# Mutating a helical minibinder against HigA

Our target is the addiction module antidote protein HigA, from the Terrabacteria group.

Target sequence: MDKFIPTPTISEILKEEFMEPLGLSAYRLAKDIHVPVSRIQEILNGTRAISADTSLRLAKYFNVSEGYFLRLQMDVDLRTAKHSAGMEEVLSSIDHCNALEPVDCQ

Starting minibinder: MSEEEKKKEIERIDKIFDELFAEGDKLFEELEKAGVSEEELEKGAERMFRAIVREKDEALEALQ

Every structure and every effect on binding that we discuss comes from computation, not experiment.

## Phe28Asn and Arg50Leu

We begin with Phe28Asn in the binder's first helix and Arg50Leu in its second. Predicted binding is reduced. Neither original residue has a steady contact with HigA, and the candidate cannot be placed reliably, so the contacts offer no explanation. We keep the starting design.

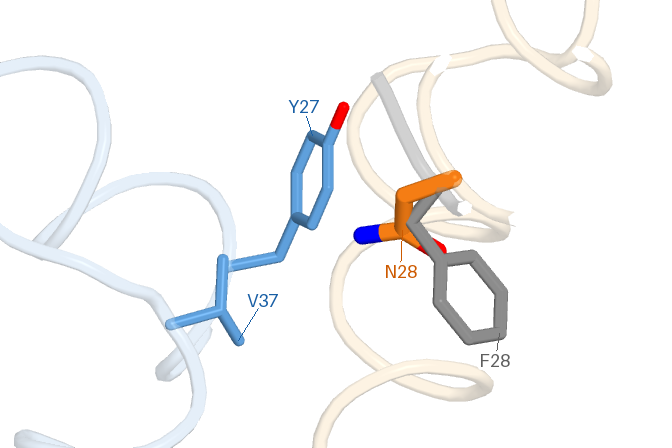
Phe28Asn, overlaid on the earlier pose, with the old side chain gray, the new one orange, and target Tyr27 and Val37 blue. Throughout, dashed lines are the polar contacts of just the one model drawn; the text counts only contacts that most of the models share.

## Lys56Ala

Lys56Ala, in the second helix, is predicted to diminish binding sharply. The lysine has no regular partner on the target, yet with alanine the binder's position becomes uncertain. Again, the contacts do not tell us why.

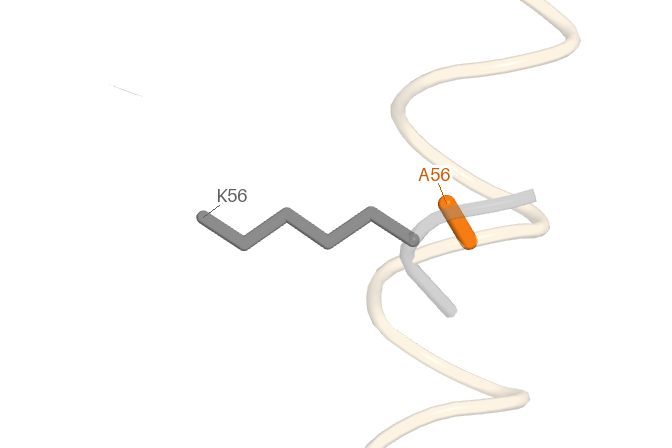
Lys56Ala on the earlier pose, with no target residue near enough to draw.

## Glu32Gln and Glu42Leu

Next come Glu32Gln and Glu42Leu, one in each helix, and predicted binding is greatly reduced. Binder Glu32 hydrogen-bonds to target Tyr27 and forms a salt bridge with target Lys31. Binder Glu42 hydrogen-bonds to target Ser25 and rests against it and Tyr27.

Glutamine lacks the charge, leucine's side chain cannot hydrogen-bond, and no dependable complex emerges. Either loss could be responsible.

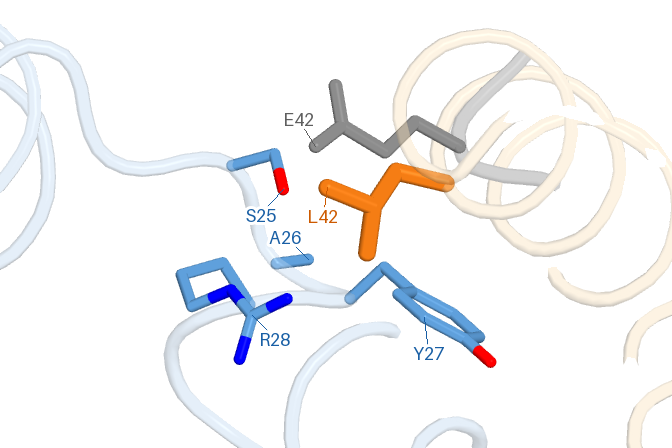
Glu42Leu on the earlier pose, beside target Ser25, Ala26, Tyr27 and Arg28.

## Phe49Met

Phe49Met, midway along the second helix, strongly reduces predicted binding. The phenylalanine lies against target Val37, Ser38 and Gln41, whereas the methionine candidate finds no clear placement. Methionine is hydrophobic too, but its flexible chain may be a poor substitute for a broad, flat ring.

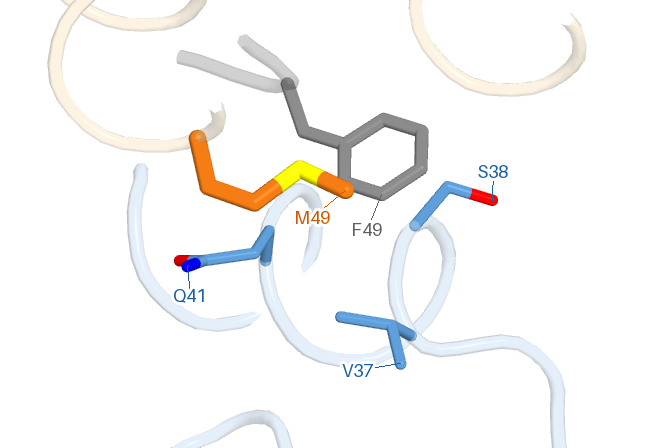
Phe49Met with target Val37, Ser38 and Gln41.

## Phe49Leu

At the same position, Phe49Leu is predicted to diminish binding severely. We can no longer say how the binder meets target Val37, Ser38 and Gln41. Taken with methionine, leucine suggests that this patch needs the ring's size or shape as well as its nonpolar character.

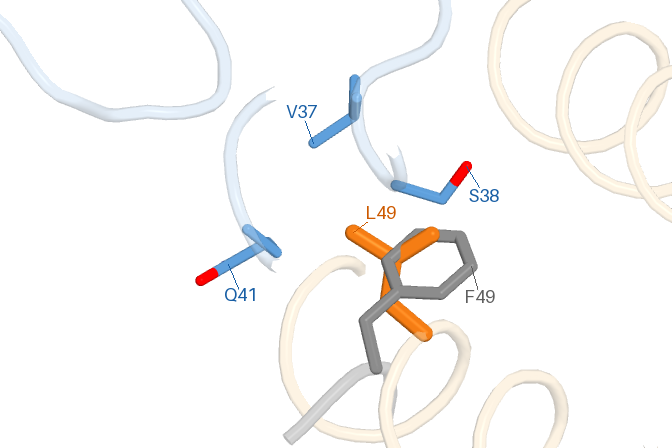
Phe49Leu with target Val37, Ser38 and Gln41.

## Glu42Pro

With Glu42Pro in the binder's second helix, predicted binding falls steeply, and the docking is uncertain. Proline cannot reproduce the glutamate's hydrogen bond to target Ser25, and it may also distort the helix where it passes target Tyr27.

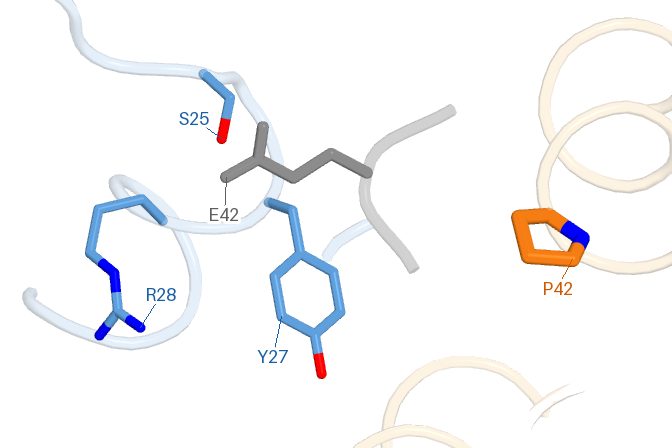
Glu42Pro on the earlier pose, near target Ser25, Tyr27 and Arg28.

## Asp25Thr and Val53Arg

This candidate pairs Asp25Thr in the first helix with Val53Arg in the second. Predicted binding is greatly reduced. Binder Asp25 hydrogen-bonds to the backbone of target Val37 and Ser38, and to the Ser38 side chain, while binder Val53 sits against target Asn45.

Threonine removes the carboxylate, and arginine adds length and charge. With no trustworthy structure and both mutations present, we cannot separate their effects.

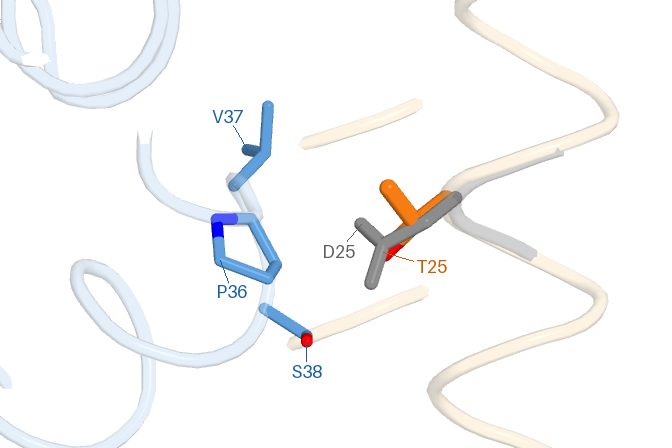
Asp25Thr on the earlier pose, near target Pro36, Val37 and Ser38.

## Asp25Val

Asp25Val, on its own, brings a large reduction in predicted binding and leaves the binder's placement unresolved. Valine's side chain cannot accept hydrogen bonds from target Val37 and Ser38, which suggests that the aspartate acts as a polar anchor. The starting sequence remains the best design so far.

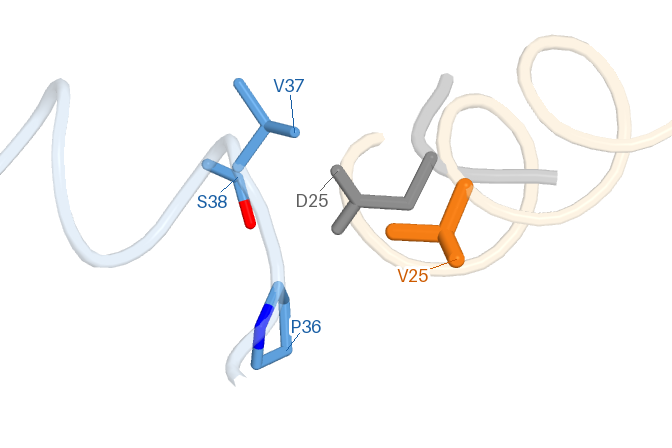
Asp25Val on the earlier pose, facing target Pro36, Val37 and Ser38.

## Ala45Ser and Val53Leu

Now we take Ala45Ser and Val53Leu, both in the second helix. Together they are predicted to boost binding greatly. At binder position 45, serine only grazes target Tyr27 and Val37, as alanine does. At position 53, valine reaches just target Asn45, while leucine also settles against target Gln41 and Glu42.

Polar side chains have carbon stems, and a longer nonpolar neighbor can cover them. That makes leucine the likelier contributor, although neither mutation is tested alone. We carry both forward in the best design so far.

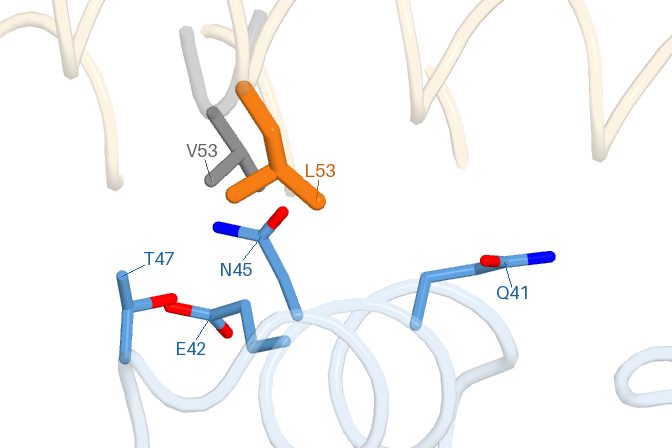
Val53Leu with target Gln41, Glu42, Asn45 and Thr47.

## Phe49Ser and Leu53Tyr

On that background, Phe49Ser with Leu53Tyr sharply reduces predicted binding. The original side chains, a helical turn apart, together cover target Val37, Ser38, Gln41, Glu42 and Asn45, and the candidate has no convincing fit. Serine may leave a hollow, while tyrosine may be too bulky for its site.

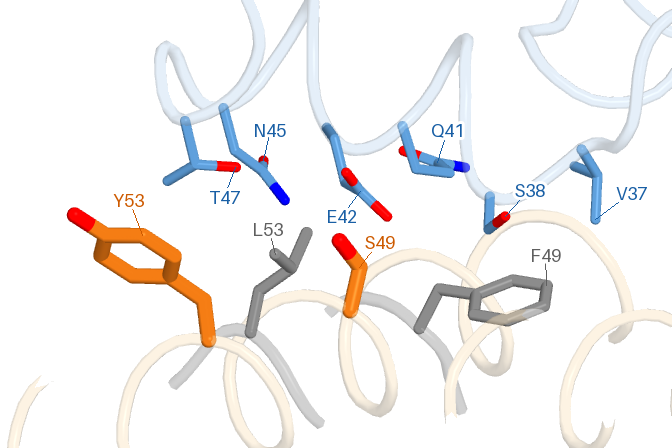
Phe49Ser and Leu53Tyr with target Val37, Ser38, Gln41, Glu42, Asn45 and Thr47.

## Leu53Tyr

What about Leu53Tyr alone? Predicted binding is again greatly reduced. Where leucine lies against target Gln41, Glu42 and Asn45, tyrosine holds no lasting contact. A larger side chain is therefore no guarantee of more contact, and the rigid ring probably cannot fit as leucine does.

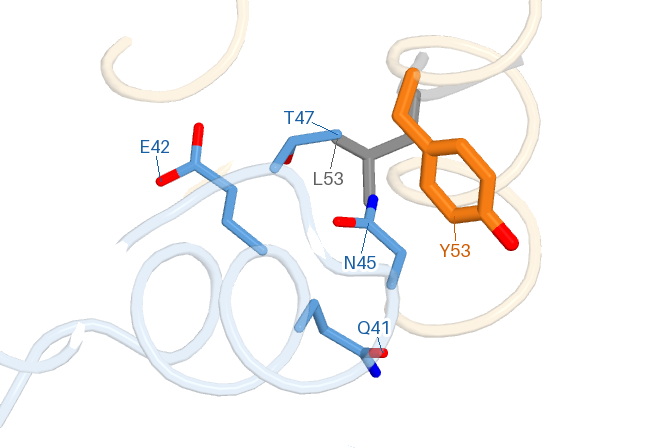
Leu53Tyr with target Gln41, Glu42, Asn45 and Thr47.

## Glu32Val and Glu46Asn

Glu32Val in the first helix and Glu46Asn in the second are predicted to diminish binding heavily. The arrangement of the complex becomes doubtful. Valine can make neither the hydrogen bond to target Tyr27 nor the salt bridge to target Lys31. Binder Glu46 only brushes target Gln41, so I suspect position 32, but this pair cannot establish that.

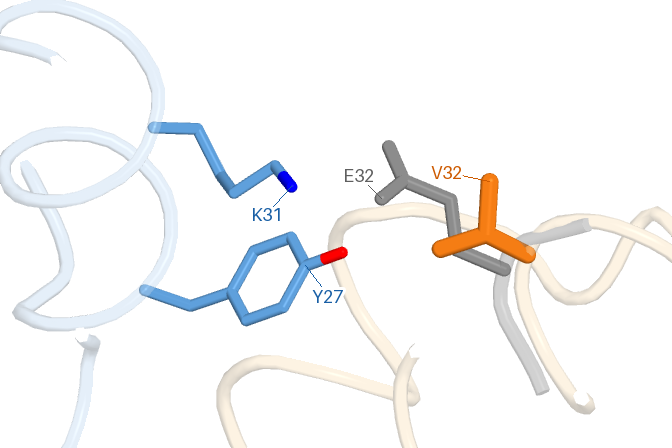
Glu32Val on the earlier pose, beside target Tyr27 and Lys31.

## Phe49Tyr and Lys56Arg

With Phe49Tyr and Lys56Arg in the second helix, predicted binding is reduced. Tyrosine keeps the ring's contacts with target Val37, Ser38 and Gln41. Binder residue 56 trades a glancing contact with target Glu42 for one with target Thr47.

Elsewhere, binder Asp25 loses its hydrogen bond to the backbone of target Val37. Perhaps the added hydroxyl shifts the fit, though the arginine could also contribute. Neither mutation is kept.

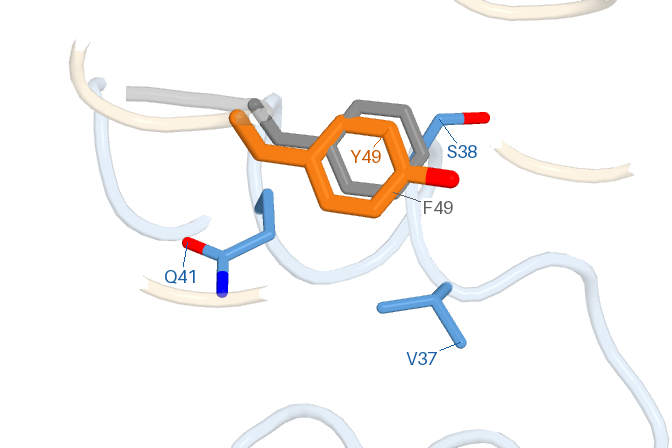
Phe49Tyr with target Val37, Ser38 and Gln41.

## Glu46Tyr and Leu53Tyr

Glu46Tyr and Leu53Tyr, along the same helix, reduce predicted binding by a wide margin. They replace a faint contact with target Gln41 and leucine's packing against target Gln41, Glu42 and Asn45, and no reliable placement results. Leu53Tyr is already very costly alone, so we learn little about binder position 46.

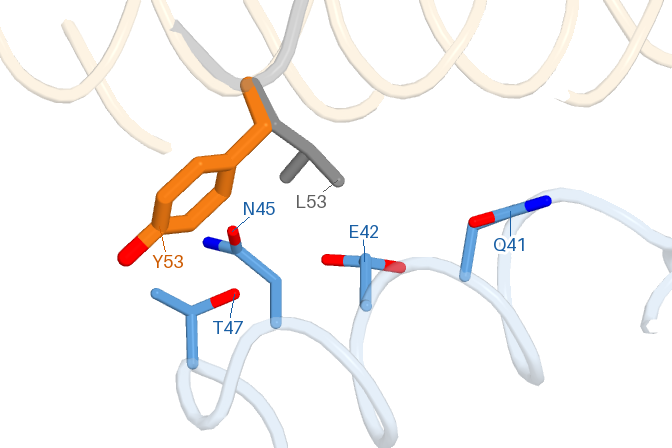
Leu53Tyr on the earlier pose, near target Gln41, Glu42, Asn45 and Thr47.

## Phe21Leu

Back in the first helix, we have Phe21Leu, and predicted binding is improved. Leucine rests against target Ser38 and Glu42, just as phenylalanine does, so the contacts alone do not explain the gain. The smaller side chain may simply fit this polar surface more comfortably. Leu21 joins Ser45 and Leu53 in the best design so far.

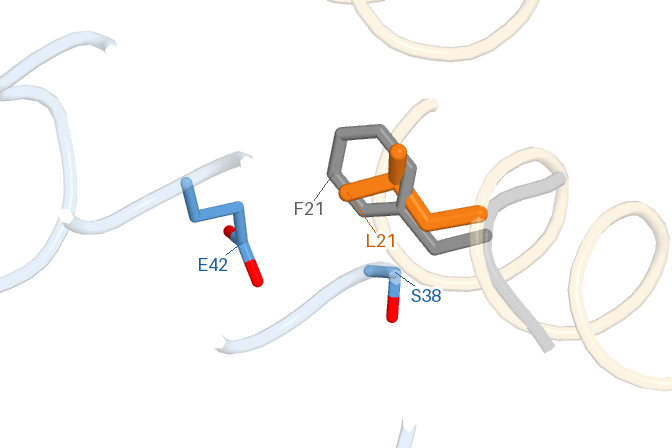
Phe21Leu with target Ser38 and Glu42.

## Asp25Met

One turn along, Asp25Met is predicted to diminish binding drastically. In the best design so far, the aspartate nestles against target Pro36 and Ser38 while hydrogen-bonding to Val37 and Ser38. With methionine, the binder has no well-defined position. Like threonine and valine, it lacks the compact carboxylate that this site appears to need.

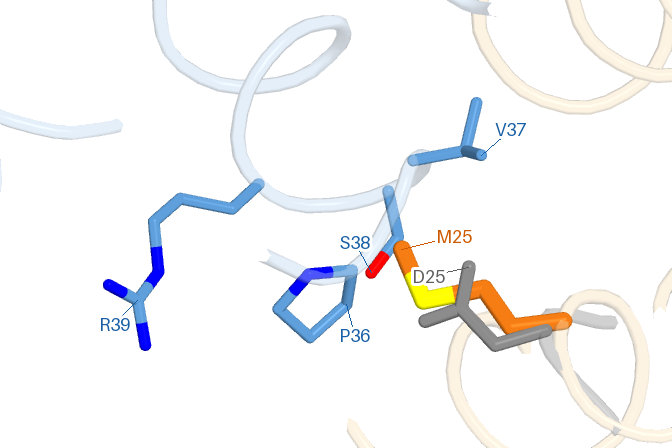
Asp25Met on the earlier pose, near target Pro36, Val37, Ser38 and Arg39.

## Glu19Pro

Glu19Pro, also in the first helix, leaves predicted binding essentially unchanged. Neither residue makes a sustained contact with HigA. Proline often disrupts helices, but no clear cost appears here, and with no gain either, the glutamate stays.

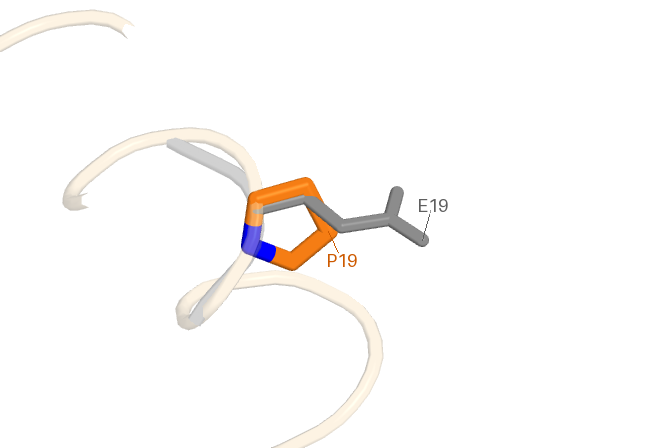
Glu19Pro, with no target residue close enough to show.

## Leu60Ile

After Leu60Ile, near the end of the second helix, predicted binding is about the same. The side chains are chemically similar and neither engages the target consistently, which probably explains the result. We keep the leucine.

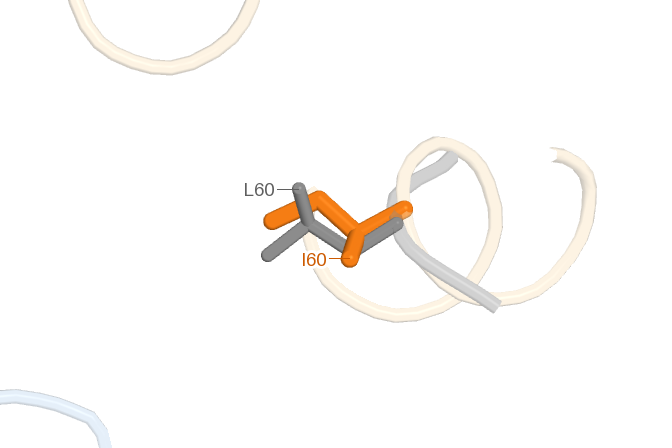
Leu60Ile, with no target residue within drawing range.

## Phe21Leu, Ala45Ser and Val53Leu together

The best design overall carries these three mutations. Its predicted binding is greatly improved over the start, and its interface is modelled with confidence.

Final sequence: MSEEEKKKEIERIDKIFDELLAEGDKLFEELEKAGVSEEELEKGSERMFRAILREKDEALEALQ

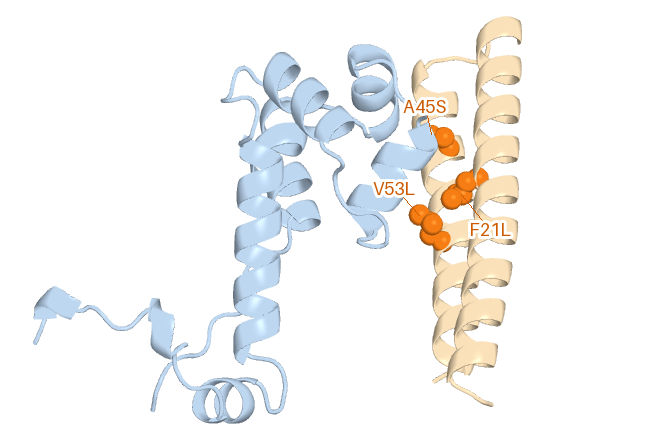
The whole final complex, with the target pale blue, the binder pale orange, and the Phe21Leu, Ala45Ser and Val53Leu side chains as orange spheres.

## What HigA wants from a binder

The predictions favor aspartate at binder position 25, hydrogen-bonding to target Val37 and Ser38, with nonpolar side chains of particular shapes nearby. Position 49 does best with phenylalanine against target Val37, Ser38 and Gln41, while position 21 prefers leucine against target Ser38 and Glu42. Leucine at 53, introduced together with serine at 45, spans target Gln41, Glu42 and Asn45.

They also favor keeping binder Glu32, facing target Tyr27 and Lys31, and binder Glu42, facing target Ser25 and Tyr27, although that evidence comes from paired mutations and a proline. Other modelled contacts remain untested: binder Glu38 forms a salt bridge with target Arg28, binder Leu41 leans on target Tyr27, and binder Asp57 hydrogen-bonds to target Asn45. So does a possible repulsion between binder Asp18 and target Glu42.

Finally, the predictions argue against removing the binder's carboxylate at 25, giving up its ring at 49, or placing tyrosine at 53 or proline at 42. They also disfavor alanine at 56, a reminder that a residue with little target contact is not always free to change.